# Reshaping a minibinder against EsV-1-52

The target is EsV-1-52, or possibly one domain of it: MTLSSNVGSRAQVMHGTAKKTSGGLEKEDLAYNKSGSIVSKKKSLEAKKSENGLLKLWRKAMQEVSSSPMYKDKFVKPKRGSVVHAKVFAEYERLVHDKYGATHDVQKLTVDGITKMVIDES

The starting binder has 70 residues: SKKYLKKELDDAIFYLFDKKLESDDIKKNEELEDKLFELSAILNYNPKAMEKAGITEEEIKELLKEAKKY

Backbone model:
């Protein structure tokens, strides 16, 4: 199939009827996701990096609280509403803001008892 | 071995964290958070503290098995 235009939709680029999207993405920059949608490889990779970064901060928060003098020589199964549960989330939130606050839009969302740290590209 | 158990804990924690980020179901999210806390605490505690708390290798293996059901 030959190119019919220089610029086209993601579908046209993926199927070979356009060379690039208006944003400059070529076929090699695109992939199908699990739902069958055509997405940018770079944007998908950046989302995975952000997810791994949040996990590393969660684990750091757990380590810092569990190594503190109050908890270092005992095991506590945290419950919702406990002091240790609150301390871990407070430290996690602090670490997320420290790492991402200058380069991303960082929000703490609490909806019906679910608390999430959300990072948006800016 | 000790290395093997740590790797399984790390993998389970990664899995649960990923599932928690996906979930909008309140009950499922609370369960995932509880499991995430439990496995994270086990990963960070030394063996003597775990023995004092009564946490056995069999209990850790059961927690890992439960984590994979999500």
């Amino acid at each position: 199939m030959t190119l019919s235009s220089n610029v086209g939709s993601r579908a046209q680029v993926m199927h070979g009827t356009a060379k690039k999207t208006s944003g400059g993405l070529e076929k090699e920059d695109l992939a199908y996701n699990k739902s069958g949608s055509i997405v940018s490889k770079k944007k998908s990779l950046e989302a995975k990096k952000s997810e791994n970064g949040l996990l590393k901060l969660w684990r750091k928060a757990m380590q810092e609280v569990s190594s503190s003098p109050m908890y270092k020589d005992k095991f506590v199964k945290p419950k919702r509403g406990s002091v240790v549960h609150a301390k871990v989330f407070a430290e996690y939130e602090r670490l997320v803001h420290d790492k991402y606050g200058a380069t991303h839009d960082v929000q703490k969302l609490t909806v019906d008892g679910i608390t999430k740290m959300v990072i948006d590209e800016s | 071995s000790k290395k093997y158990l740590k790797k399984e804990l790390d993998d389970a924690i990664f899995y649960l964290f990923d599932k928690k980020l996906e979930s909008d179901d309140i009950k499922k999210n609370e369960e995932l958070e509880d499991k995430l806390f439990e496995l994270s605490a086990i990963l960070n505690y030394n063996p003597k503290a775990m023995e004092k708390a009564g946490i056995t290798e069999e209990e850790i293996k059961e927690l890992l098995k439960e984590a994979k059901k999500y």

The site has three parts. A helical face of the target presents L54, L55, W58, R59 and M62, a loop runs through F75, K77, P78 and R80, and a patch of strand and loop spans D112 to K116. The binder meets them mainly with its first two helices and the loops that follow.

All structures and outcomes here are computed, and none is confirmed by experiment. Each round starts from the running best and is compared with it. Swaps always name binder residues.

## The first two helices and the loop between them

Problem 1. F14, in the binder's first helix, rests on target L55. Is F14T predicted to improve binding?

Solution. Yes, and T14 joins the running best. Threonine still touches L55, while binder D10 and L21 gain backbone hydrogen bonds to target R59 and K116. Binder K6 no longer sits near the like-charged R59. The smaller side chain may let the helix settle more comfortably.

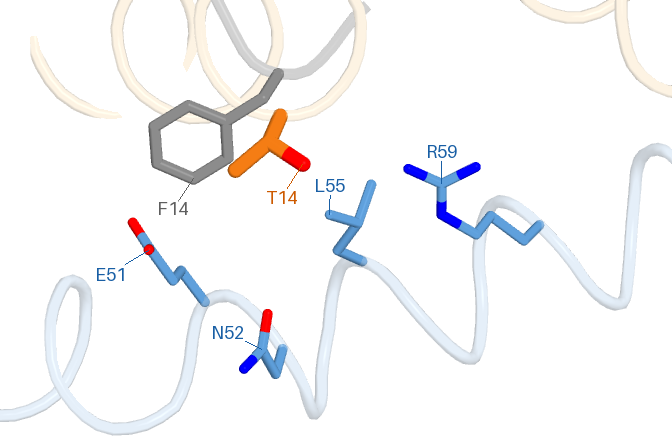
F14T beside target E51, N52, L55 and R59, with the old side chain gray, the new one orange and target residues blue. Dashes in these pictures mark polar contacts in a single prediction; a bond that most other predictions lack is treated as absent in the text.

Problem 2. In the second helix, E33 forms a salt bridge with target R80 and touches F89, while L43 grazes target R59. Are E33S and L43M together positive, negative or null for predicted affinity?

Solution. Strongly negative, most likely. The variant has no reliable placement on the target. Serine lacks the charge and reach to pair with R80, which is a plausible cause, though the two swaps are not separated.

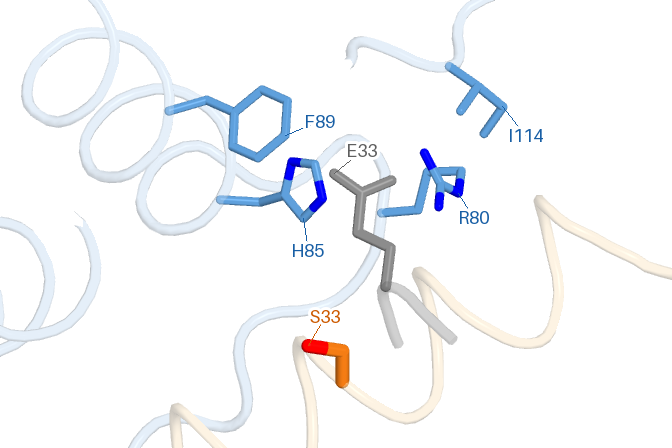
E33S overlaid on the earlier pose, near target R80, H85, F89 and I114.

Problem 3. In the binder's first loop, K20 hydrogen-bonds with target T115 and K116 through backbone atoms, and D24 forms a salt bridge with K116. Are K20R and D24K likely to make the binder stickier?

Solution. No, predicted binding is about unchanged, and neither is kept. R20 only brushes K116, K24 finds no lasting partner, and binder L21 and S23 lose their backbone bonds to K116. These polar links seem to contribute little.

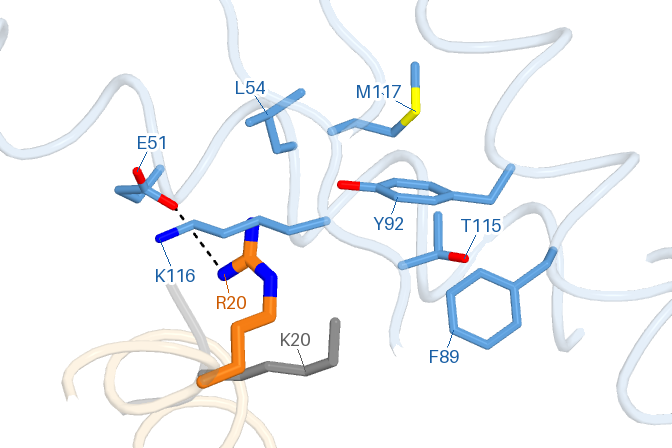
K20R among target residues including E51, Y92, T115 and K116.

Problem 4. F17, in the first helix, nestles among target L54, L55, W58 and Y92. Does F17Y improve modelled binding?

Solution. No, it makes it far worse, leaving no dependable pose. Tyrosine adds only a hydroxyl, but this largely nonpolar pocket probably offers that group neither room nor a partner.

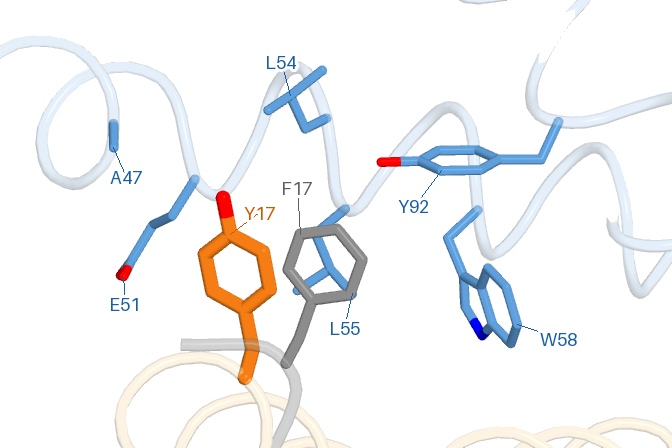
F17Y overlaid on the earlier pose, near target L54, L55, W58 and Y92.

Problem 5. S40, in the second helix, hydrogen-bonds to target W58 and lies against M62. How does S40P rate for expected affinity?

Solution. Strongly negative, most likely, with no trustworthy arrangement of the complex. Proline removes the hydroxyl and also the backbone NH that a helix relies on, so it may both break the bond to W58 and distort the helix.

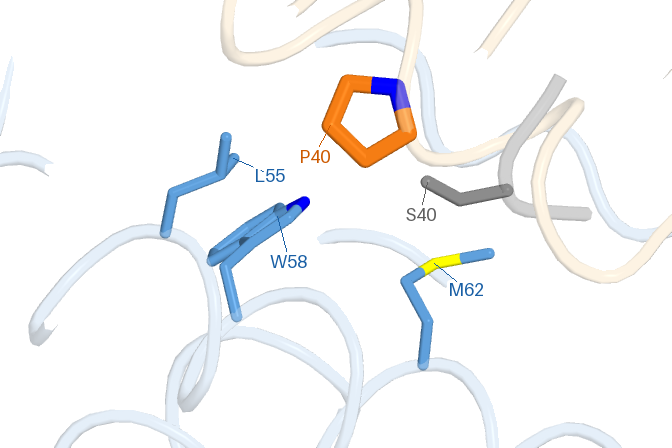
S40P beside target L55, W58 and M62.

## The second helix and its surroundings

Problem 6. F37, in the second helix, is enclosed by target W58, M62, P78, H85, V88 and F89. Y45, in the following loop, touches target S66, F75 and V76 and hydrogen-bonds to the V76 backbone. Are F37Q and Y45F expected to make the binder stickier?

Solution. No, likely much less sticky, and the binder's position becomes uncertain. Putting a polar amide into a hydrophobic pocket looks costlier than removing the hydroxyl of Y45, but this round cannot divide the blame.

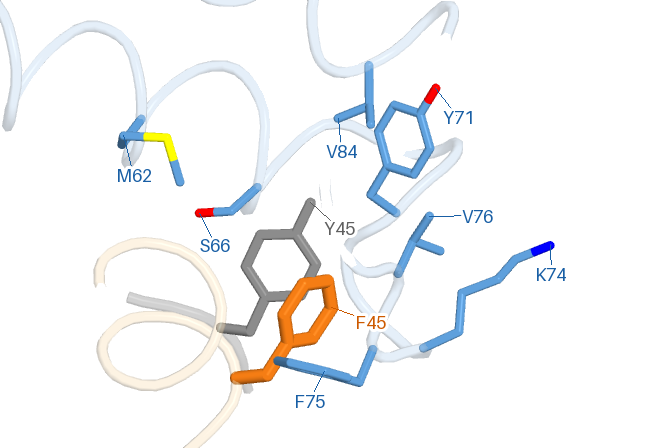
Y45F overlaid on the earlier pose, near target S66, K74, F75 and V76.

Problem 7. Binder E33 still pairs with target R80 and touches F89. Does E33K improve predicted binding?

Solution. No, it makes it worse, and no convincing pose emerges. Lysine replaces an attraction to R80 with a likely repulsion. Together with the E33S round, this suggests that an acidic side chain suits the position.

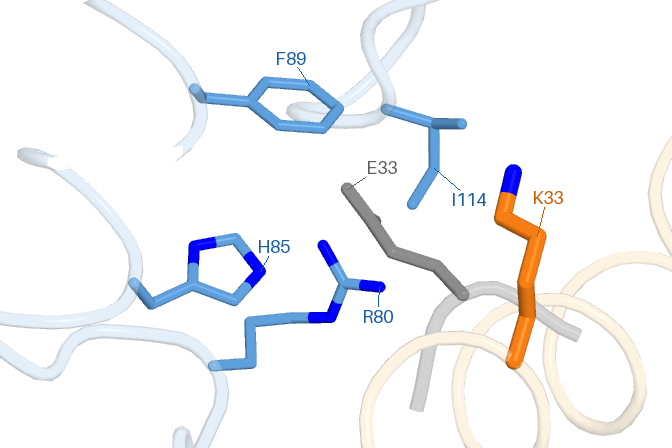
E33K overlaid on the earlier pose, near target R80, H85, F89 and I114.

Problem 8. Binder L43 makes only glancing contact with target R59. Is L43V positive, negative or null for computed affinity?

Solution. Null, most likely, so leucine stays. V43 has no persistent target contact, and there is apparently little to lose here. That points toward E33S as the trouble in round 2, although methionine at 43 is untested alone.

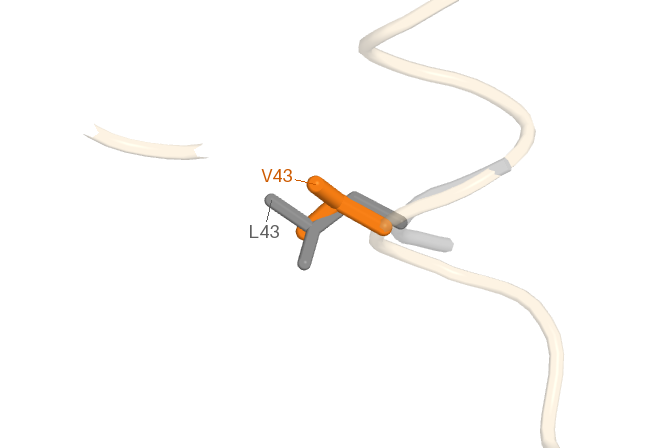
L43V, with the old binder overlaid on the new pose and no target residue close enough to draw.

Problem 9. A49, in the third helix, leans on target K74. Is A49D likely to make the binder stickier?

Solution. No, likely unchanged, and it is not kept. D49 forms no salt bridge with K74 and just skims target F75, while binder Y45 loses touch with target S66. An opposite charge nearby evidently does not guarantee a pairing.

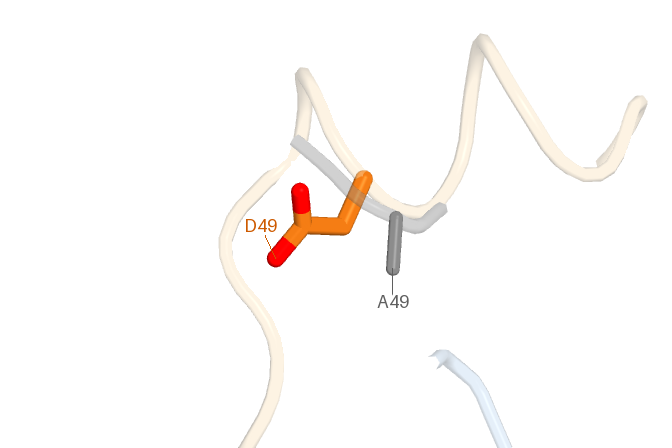
A49D, with the old binder overlaid on the new pose and no target residue near enough to show.

Problem 10. E22, in the binder's first loop, forms salt bridges with target K34 and K48. L36, in the second helix, rests on target W58. Do E22W and L36W improve modelled binding?

Solution. No, they make it far worse, and the complex cannot be placed with confidence. One swap removes a charge that matches the lysines, and the other may crowd W58 with a bulky double ring. Either could be responsible.

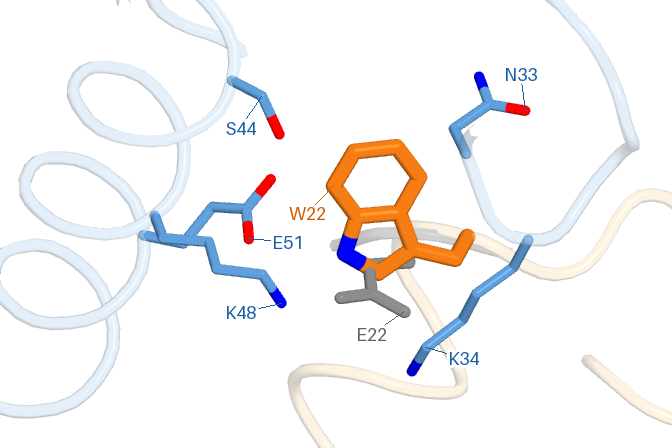
E22W near target residues including K34, K48 and E51.

## The target's F75 loop and the helical face

Problem 11. E38, in the second helix, forms a salt bridge with target K77. How does E38Y rate for predicted affinity?

Solution. Strongly positive, most likely, and Y38 enters the running best. The tyrosine lies against both F75 and K77 of the target. Binder I26 gains contact with target G113, while binder K20 and Y45 lose hydrogen bonds to the target backbone. Covering an aromatic ring and a lysine's hydrocarbon stem is probably worth more than an exposed charge pair.

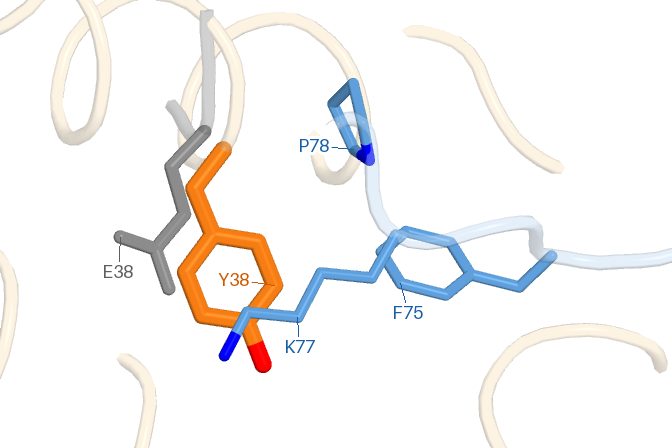
E38Y beside target F75, K77 and P78.

Problem 12. I13, in the first helix, lightly touches target L55 and R59. A41, in the second, sits against target F75 and P78. Are I13V and A41G expected to make the binder stickier?

Solution. No, likely much less sticky. The pose shifts: V13 meets L55, G41 only grazes target W58, R59 and M62, and binder I26, N29 and E30 lose contacts with target G113, I114 and R80. Glycine may loosen the helix and remove its foothold on the loop, though I13V could contribute.

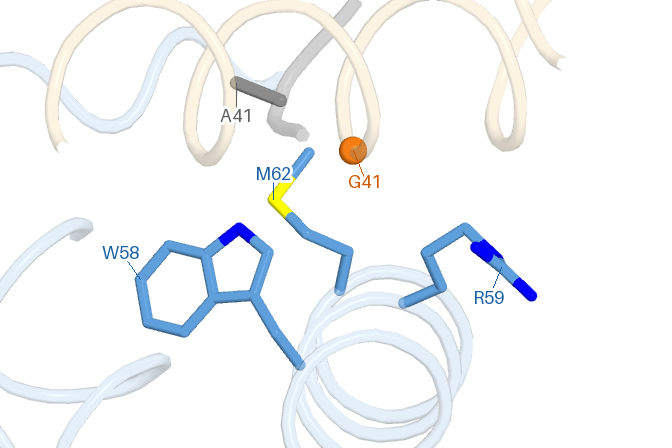
A41G near target W58, R59 and M62, with the old binder overlaid on the new pose.

Problem 13. Binder Y45 now lies against target S66, Y71, K74 and F75. Does Y45S improve computed binding?

Solution. Yes, and S45 is carried forward. Serine makes only faint contact with K74 and F75, so the contacts do not explain the gain. The tyrosine is evidently dispensable in this design, which makes F37Q the likelier culprit in round 6.

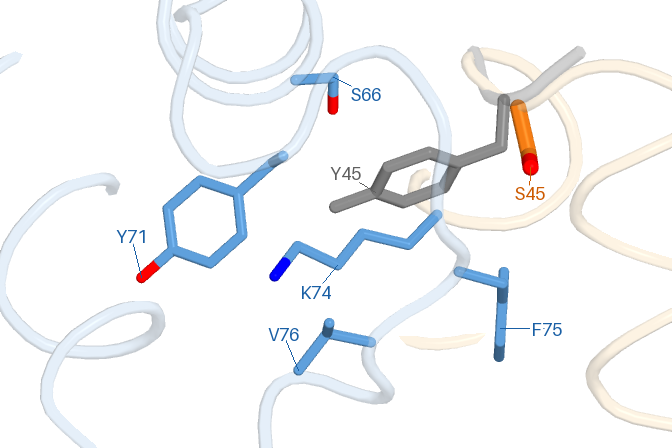
Y45S beside target S66, Y71, K74, F75 and V76.

Problem 14. Binder F17 touches target S50, L54, L55 and W58, and binder A41 touches target F75 and P78. Are F17L and A41Y positive, negative or null for predicted affinity?

Solution. Strongly negative, most likely. In a shifted pose, L17 leaves L54 and W58 and meets target E51, N52 and L55. Y41 reaches target M62 and V84 as well as F75 and P78, but binder D10 and T14 lose their hydrogen bonds to target R59. Leucine may underfill its pocket, or tyrosine may wedge the partners out of alignment.

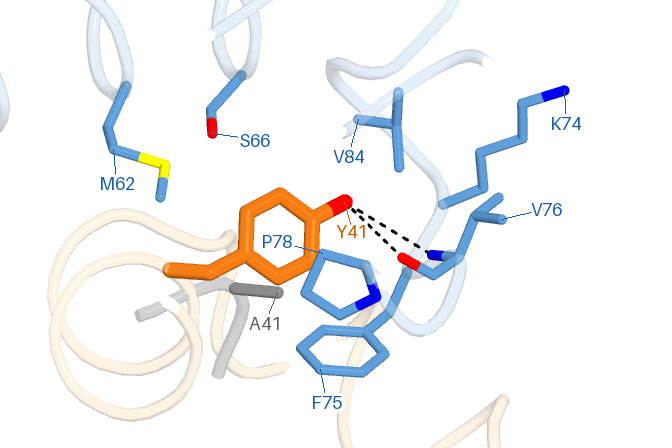
A41Y among target residues including M62, F75, P78 and V84.

## Around target W58, R80 and I114

Problem 15. Binder I13 skims target L55 and R59, and I26, in the second helix, rests on target G113. Are I13M and I26V likely to make the binder stickier?

Solution. Yes, likely stickier, and both join the running best. M13 lies against target W58 and R59, while V26 keeps the G113 contact. Binder S40 and A41 gain packing on target W58 and K77, though binder D10 and T14 lose their hydrogen bonds to R59. Methionine's flexible reach is a plausible benefit, but neither swap is tested alone.

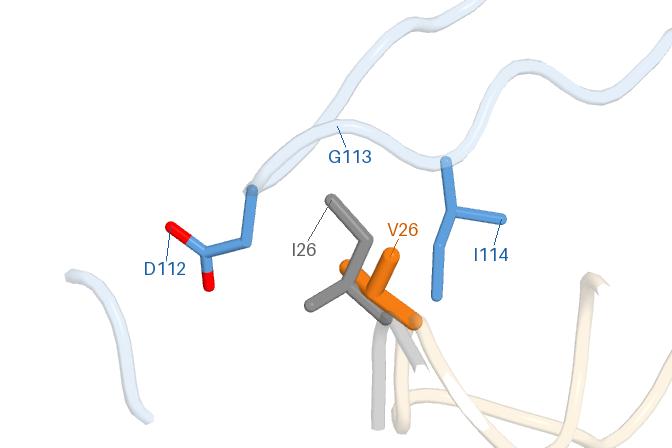
I26V beside target D112, G113 and I114.

Problem 16. Binder F37 fills the pocket of target W58, M62, P78, H85, V88 and F89, and binder A49 touches target K74. Do F37L and A49S improve predicted binding?

Solution. No, they make it far worse. L37 touches W58, P78, R80 and H85 but loses M62, V88 and F89, and binder E33 loses its salt bridge to R80. S49 keeps K74 and adds a hydrogen bond to the target's D73 backbone. Since position 49 tolerates aspartate, the underfilled pocket is the likelier cause.

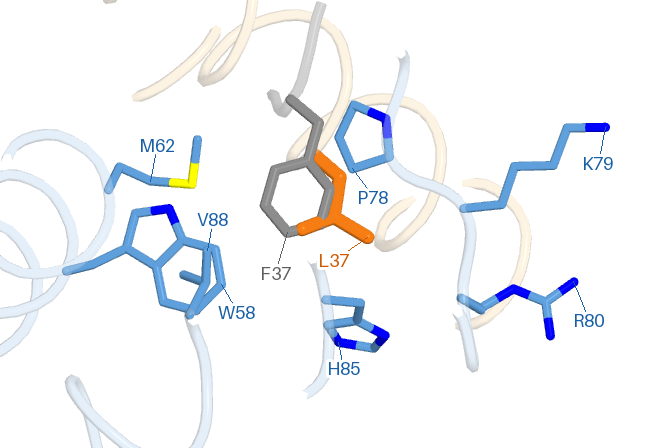
F37L among target residues including W58, M62, P78, H85 and V88.

Problem 17. In the second helix, E30 forms a salt bridge with target R80, and L36 rests on target W58. How do E30R and L36F rate for expected affinity?

Solution. Positive, most likely, and both are kept. The pose shifts. Despite the like charge, R30 lies along R80, touches target I114 and hydrogen-bonds to the target's D112 backbone. F36 spans target L55 and W58, while binder M13 and F17 lose contact with W58. Arginine's reach and a single ring, smaller than the tryptophan of round 10, may both help, but the credit cannot be split.

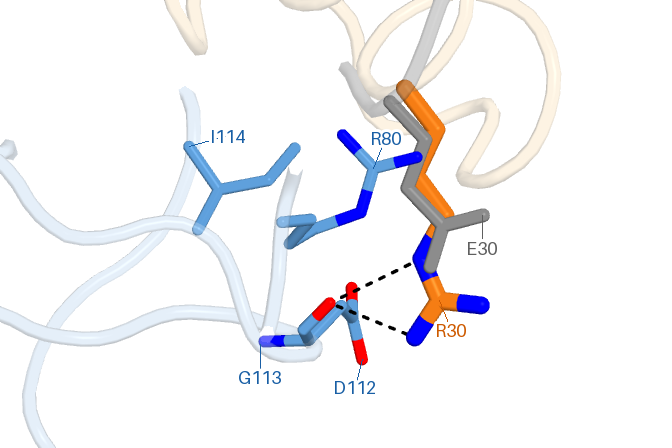
E30R near target R80, D112, G113 and I114, with the old binder overlaid on the new pose.

## What the target wants

The best design overall carries I13M, F14T, I26V, E30R, L36F, E38Y and Y45S. It has a confidently modelled interface and is predicted to bind far better than the start.

Its sequence is: SKKYLKKELDDAMTYLFDKKLESDDVKKNRELEDKFFYLSAILNSNPKAMEKAGITEEEIKELLKEAKKY

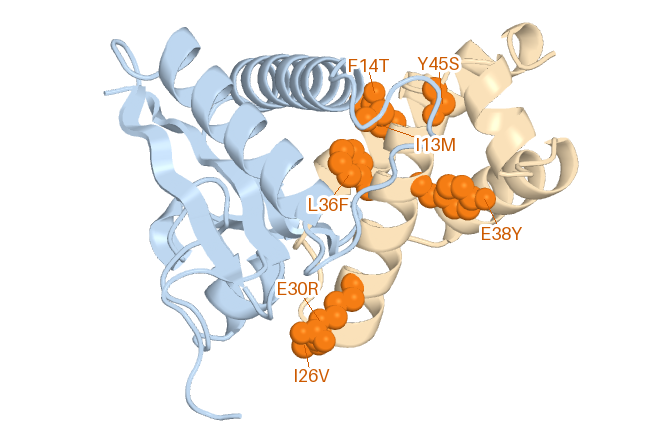
The final complex, with the target pale blue, the binder pale orange and side chains that differ from the start as orange spheres.

The predictions favor a hydrophobic core on the target's helical face. Binder F17 covers target L54 and L55, and binder F37 sits among target W58, P78 and H85. Every variant that replaces either ring fares far worse, though only F17Y is tested alone. Binder M13 and F36 extend this packing, and threonine is preferred to phenylalanine at 14.

At the target's F75 and K77, the predictions favor tyrosine over glutamate at binder position 38, the largest single gain. Nearby, they favor small residues: S40 bonded to target W58, A41 against the loop, and S45. Target R80 appears to want an acidic partner at binder position 33, yet accepts arginine at 30 alongside F36.

They argue against a hydroxyl on the ring at 17, proline at 40 and lysine at 33. With less certainty, because the swaps come in pairs, they also disfavor glutamine or leucine at 37, glycine or tyrosine at 41, and tryptophans at 22 and 36. The swaps at 20 and 24, L43V and A49D make little predicted difference.